Sequence changes in a nanobody designed against a Desulfovibrio helix-turn-helix transcriptional regulator

Target sequence: MQEKDSLNWAMASVIYEARKAAGLTQVELADFSGLSKPYVSGLERGNINASVFALVRVAEVLKVSPAELMARVEREIAKGPAKPQKETGRPKG

Starting nanobody, the binder (numbered sequentially, as is the target): EVQLQASGGGLVQAGGSLRLSCAASGSTSSIVSMAWYRQSPGKERELVAKSYLGYTFLADSVKGRFTISNDAAKNTVDLQMNSLKPEDTAVYYCNAQVRRSSYPTAGTYDVWGQGTQVTVSS

Folding the sequences together gives this model.
Amino acid sequence: MQEKDSLNWAMASVIYEARKAAGLTQVELADFSGLSKPYVSGLERGNINASVFALVRVAEVLKVSPAELMARVEREIAKGPAKPQKETGRPKG
Amino acid sequence: EVQLQASGGGLVQAGGSLRLSCAASGSTSSIVSMAWYRQSPGKERELVAKSYLGYTFLADSVKGRFTISNDAAKNTVDLQMNSLKPEDTAVYYCNAQVRRSSYPTAGTYDVWGQGTQVTVSS
């Protein structure tokens, strides 16, 4: 696993969890933040080096400060390399 | 807990209008979004419109014809449906997404209202 992949996986995990906590789909998050759906999808797959501006837009929609998002990313990195975020959090009604 | 009561469905001619209303009761301060979905026979339920913390989303198929609005004082979300078409015929469901706890990472769960039939005749 490349070290760049470690950062991208941490960002992906944090954004995915924050989006799920807000109850938004990737399409909705993209629409509200002014980002494209492929961009949001790529962020959550760990395939994109997120720009600062994209992070700020995402944070605004999710009602989490950019500082708090980055704190969560730092905590994820501290856990060490992680396997891909599961889609199945099992939130069946 | 949050409970939802939907109303306002019915039968209308093509080109007509209907207004659906959904009232939330219970722990309404925990609601982060309210939305309208619809389901036609043999098809999956699809999102029509969502109101999320001052943001609104409309499905492409209803943009320009439907609007969604909320009234925080009454804890209601309304779907104004104009220029109705036969393909809008479906059961419409109100949905709320509710925070599981005060912890931001705890996520949400869905609450569903009873469906209300909308039938658009040609």

Binding was never measured; all structures and effects described here are computed predictions.

Mutant 1. The binder receives M34R in CDR1 and G54E in CDR2, where neither original residue keeps a steady contact with the target. Predicted binding improves over the starting design, and this mutant becomes the reference, the best design so far and the basis for further changes. R34 makes no lasting contact, while E54 just reaches target K63. A carboxylate near that lysine offers a plausible electrostatic benefit, although the pair of changes does not isolate it.

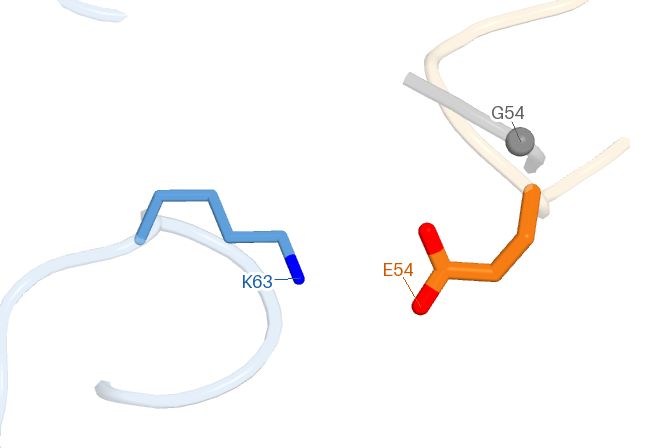
Binder change G54E beside target K63, with the old side chain in gray, the new one in orange and target residues in blue. These views use one predicted model apiece and draw its polar contacts as dashes; some don't hold up in repeat predictions, and the text doesn't count them.

Mutant 2. Y55H replaces a CDR2 tyrosine that rests against target F32 and V61, and P104Q replaces a CDR3 proline at the fringe of target A21. Together they are predicted to make the nanobody bind much worse. The complex can no longer be modelled with confidence, so no new contacts can be assigned. A smaller, more polar ring probably suits the nonpolar F32 and V61 poorly, but losing the rigid proline could also contribute.

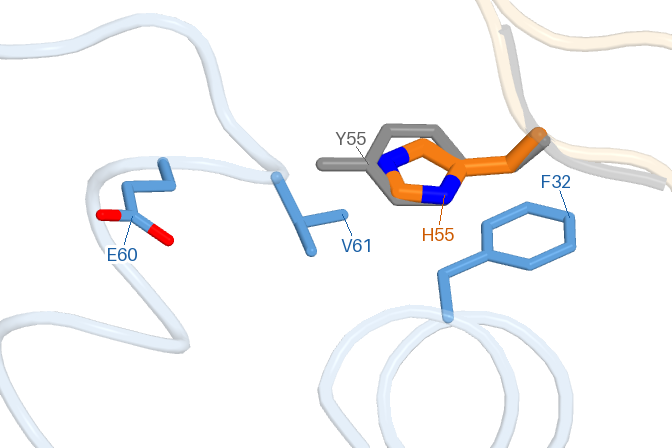
Binder change Y55H with target F32, E60 and V61.

Mutant 3. Y52I and L53M alter adjacent CDR2 residues. Y52 lies against target L24, F32 and V61 and hydrogen bonds to the V61 backbone, while L53 leans on target K63. Computed affinity following these changes turns out far lower, and no reliable binding orientation emerges. Isoleucine has neither the broad ring nor the hydroxyl of tyrosine, which makes Y52I the likelier cause, though L53M cannot be excluded.

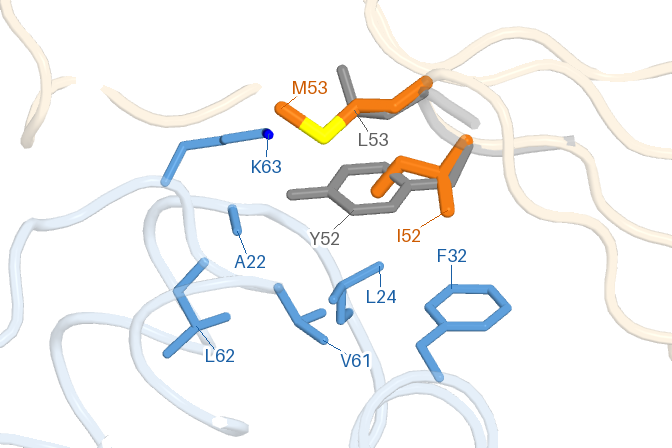
Binder changes Y52I and L53M, superimposed on the reference pose, with target A22, L24, F32, V61, L62 and K63.

Mutant 4. Y55I alone replaces the binder tyrosine that covers target F32 and V61. The predicted consequence is that binding worsens sharply, and the placement of the nanobody becomes uncertain. Because isoleucine is nonpolar, hydrophobicity by itself seems insufficient here. A short, branched side chain presumably cannot reproduce the reach and flat face of the tyrosine ring.

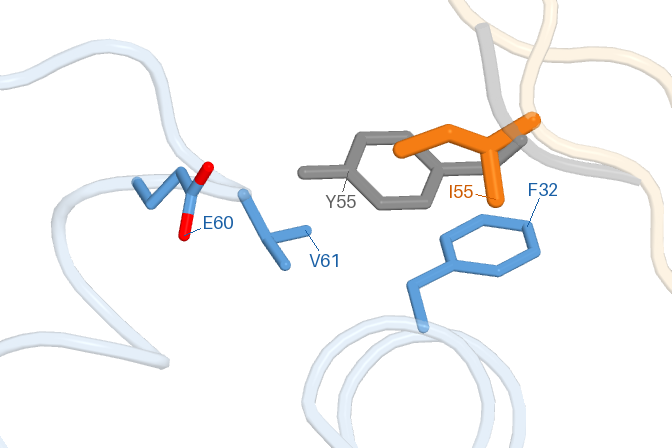
Binder change Y55I, superimposed on the reference pose, with target F32, E60 and V61.

Mutant 5. E54M removes the binder glutamate that grazes target K63. The change makes the nanobody bind worse in the prediction. M54 holds no steady contact with the target. Methionine is similar in length but uncharged, so the result suggests that the negative charge is what is useful beside this lysine.

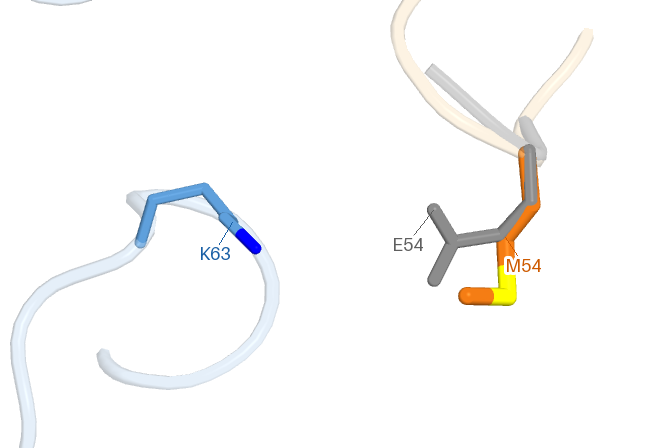
Binder change E54M with target K63.

Mutant 6. T105K and G107S change two CDR3 residues, each in marginal contact with target A21. Modelled affinity afterward is essentially unchanged, and the reference is retained. K105 has no persistent contact, and S107 skims A21 as the glycine did. These peripheral positions appear to contribute little, at least with these side chains.

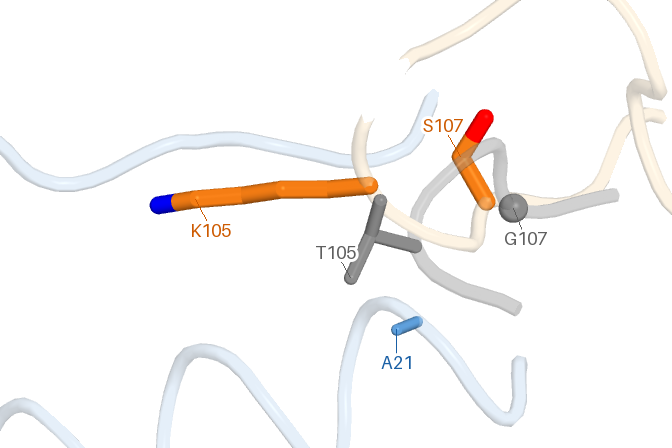
Binder changes T105K and G107S with target A21.

Mutant 7. F57P replaces the CDR2 phenylalanine that lies along a target helix, against V27, D31 and F32. Predicted binding deteriorates severely, leaving no dependable model of the complex. Proline removes a large aromatic surface and also restricts the binder's backbone, and either effect could explain the loss.

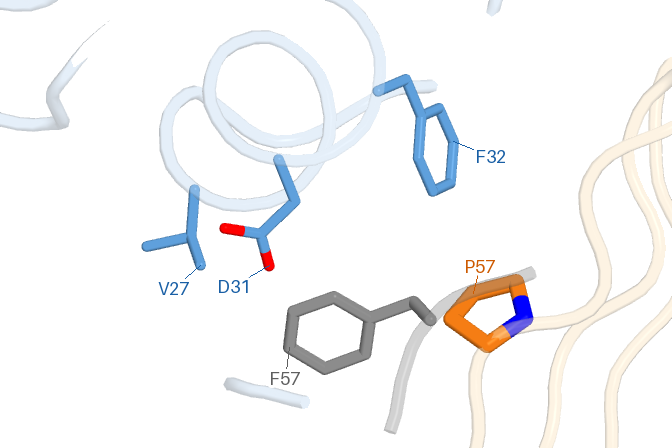
Binder change F57P with target V27, D31 and F32.

Mutant 8. T108V changes a CDR3 threonine that lightly touches target A21 and G23. It is expected to make the nanobody bind much better, and this mutant becomes the reference. V108 touches the same two residues just as lightly, but binder K50 gains a hydrogen bond to the backbone of target G23, and binder Y52 now meets target A22. Exchanging a hydroxyl for a methyl group may help the binder settle against this stretch of the target, although the contacts of V108 itself do not explain so large a gain.

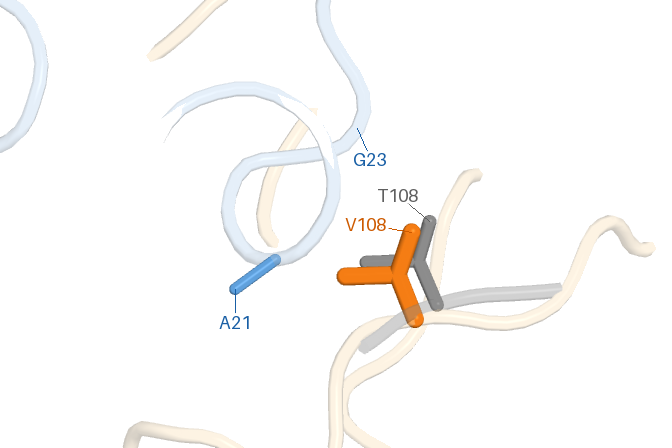
Binder change T108V with target A21 and G23.

Mutant 9. Y55H is now made alone, again replacing the tyrosine against target F32 and V61. Computed affinity turns out far lower. H55 keeps the contact with F32 but loses V61. Binder L47, in the framework, also parts from target E28, and binder E54 loses the salt bridge it makes with target K63 in the reference. Histidine is thus damaging without P104Q, perhaps because it is too small and polar to span both nonpolar residues and steady the surrounding interface.

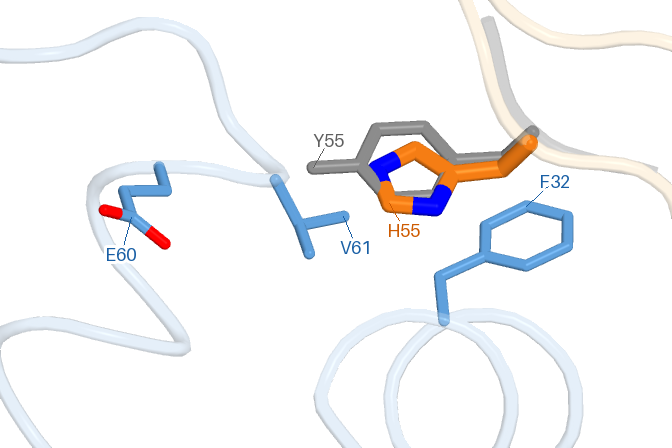
Binder change Y55H with target F32, E60 and V61.

Mutant 10. T56W enlarges a CDR2 residue at the edge of target D31 and F32, and V108T restores threonine where valine brushes target A21 and G23. Binding is predicted to worsen greatly. Both new residues keep the same faint contacts, which therefore do not account for the result. Given mutant 8, the return to threonine may be enough to explain it, and the effect of the tryptophan remains unresolved.

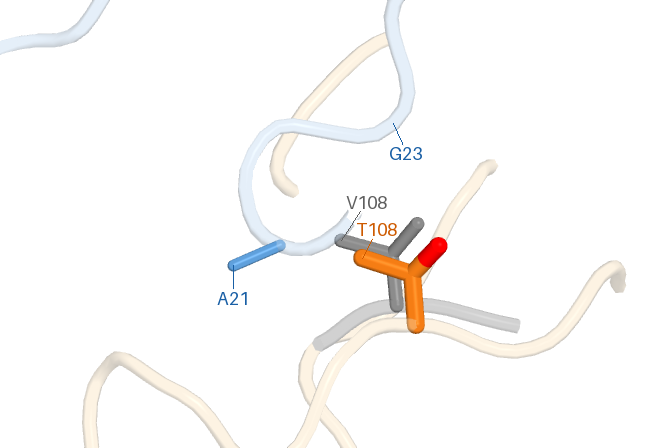
Binder change V108T with target A21 and G23.

Mutant 11. T56S trims a methyl group from the binder threonine bordering target D31 and F32. In the model the nanobody binds about as well as before, and the change is not kept. S56 retains both light contacts, while binder E54 comes close to the like-charged target E60 and binder Y52 loses target A22. Neither these shifts nor the methyl group appear to matter much overall.

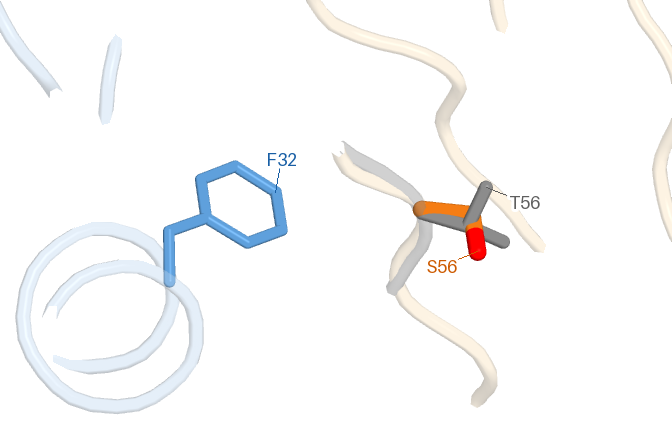
Binder change T56S with target F32.

Mutant 12. E54Q neutralizes the binder's salt-bridge partner for target K63, and Y55F removes the hydroxyl from the ring against target F32 and V61. Predicted affinity following the pair is lower. F55 preserves both ring contacts, Q54 hydrogen bonds to target E60 in place of the salt bridge, and binder Y52 loses target A22. The missing charge is a likely cause, consistent with E54M, but a role for the tyrosine hydroxyl cannot be ruled out.

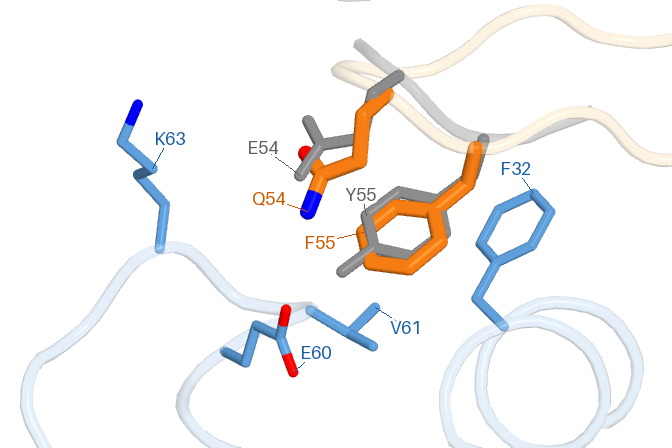
Binder changes E54Q and Y55F with target F32, E60, V61 and K63.

Mutant 13. Y52I and F57M replace two binder rings. Y52 contacts target A22, L24, F32 and V61 and hydrogen bonds to the V61 backbone, while F57 contacts target V27, D31 and F32. Modelled binding weakens drastically, and no trustworthy arrangement of the two proteins is found. Aliphatic side chains probably cannot replace the aromatic packing around F32. Y52I is shared with mutant 3, but neither mutant tests it alone.

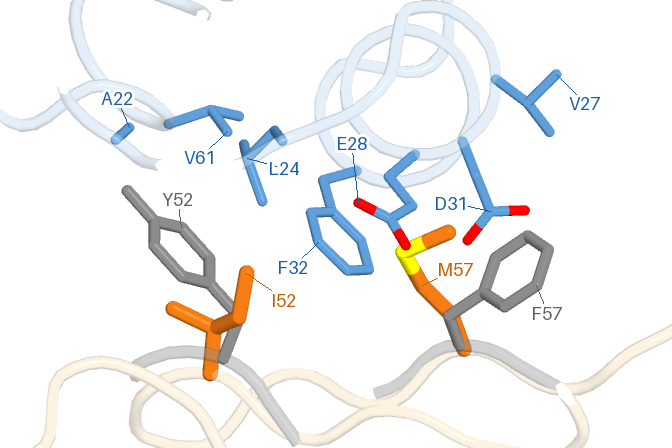
Binder changes Y52I and F57M, superimposed on the reference pose, with target A22, L24, V27, E28, D31, F32 and V61.

Mutant 14. S102A and Y103S change two CDR3 residues with no sustained target contact. They make no appreciable difference to predicted binding, and the reference stands. A102 and S103 also stay clear of the target, which probably explains why this tyrosine can be spared.

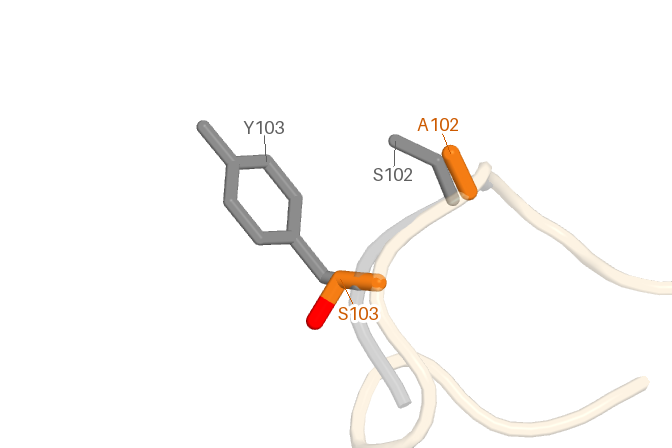
Binder changes S102A and Y103S, with no target residue near enough to be drawn.

Mutant 15. L53Y and L58Y introduce two tyrosines into CDR2, where L53 rests on target K63 and L58 has no stable contact. Computed affinity turns out higher, and this mutant becomes the reference. Y53 still lies against K63, and Y58 remains off the interface. An aromatic ring can cover the hydrocarbon part of a lysine and attract its charge, making Y53 a plausible source of the gain, though an indirect effect of Y58 is possible.

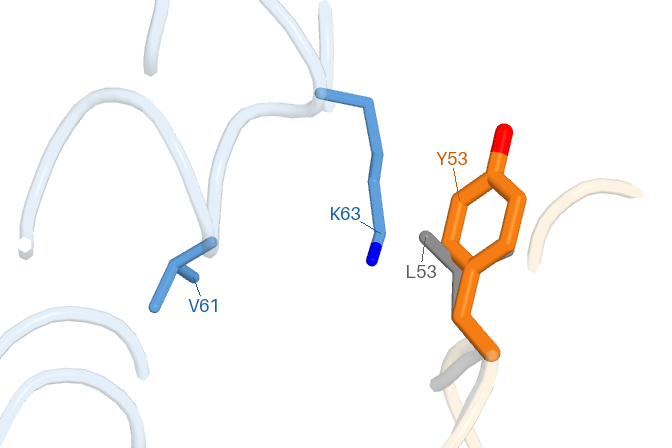
Binder change L53Y with target V61 and K63.

Mutant 16. T28I changes a binder CDR1 residue with no regular target contact, and F57Y adds a hydroxyl to the ring against target V27, E28, D31 and F32. Predicted binding holds at about the same level, and neither change is adopted. Binder I28 stays off the interface, and Y57 keeps V27, D31 and F32 but not E28. Preserving the ring seems to preserve the useful packing.

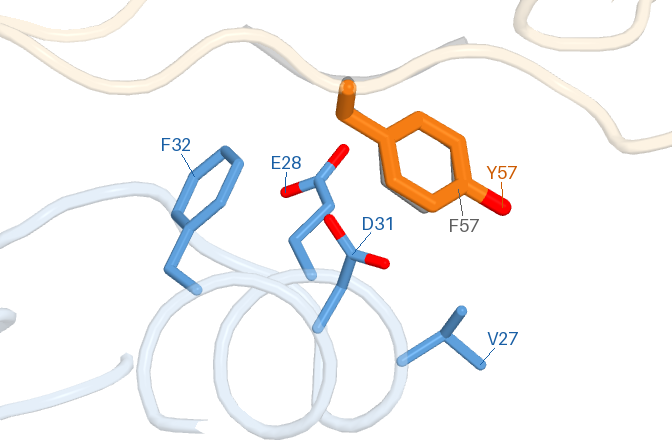
Binder change F57Y with target V27, E28, D31 and F32.

The best design overall is mutant 15, which carries M34R, L53Y, G54E, L58Y and T108V. It has a confidently modelled interface and is predicted to bind far better than the starting nanobody.

Final sequence: EVQLQASGGGLVQAGGSLRLSCAASGSTSSIVSRAWYRQSPGKERELVAKSYYEYTFYADSVKGRFTISNDAAKNTVDLQMNSLKPEDTAVYYCNAQVRRSSYPTAGVYDVWGQGTQVTVSS

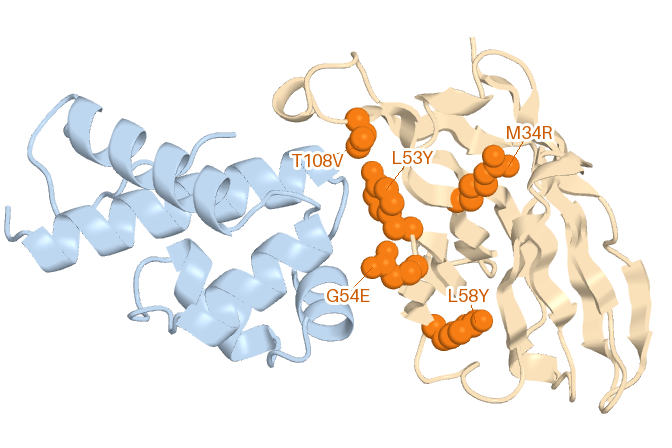
The final complex, with the target in pale blue, the binder in pale orange and side chains that differ from the start as orange spheres.

For this target, the predictions favor three CDR2 aromatic rings gathered around target F32. Binder Y52 also covers target A22, L24 and V61 and bonds to the V61 backbone, Y55 spans F32 and V61, and F57, or about equally tyrosine, lies along target V27, D31 and F32. Beside target K63 they favor a negative charge at binder position 54 and possibly a ring at 53. Near target A21 and G23, valine at binder position 108 is strongly preferred to threonine.

Binder K50 forms a salt bridge with target E28, which binder L47 also touches, and binder K50 and Q97 both hydrogen bond to the target G23 backbone. These three residues were never varied, so their importance is untested. The predictions argue against histidine or isoleucine at binder position 55, proline at 57, neutralizing 54 and, from paired changes only, isoleucine at 52. Serine at 56 and the changes tried at 102, 103, 105 and 107 are tolerated without predicted benefit.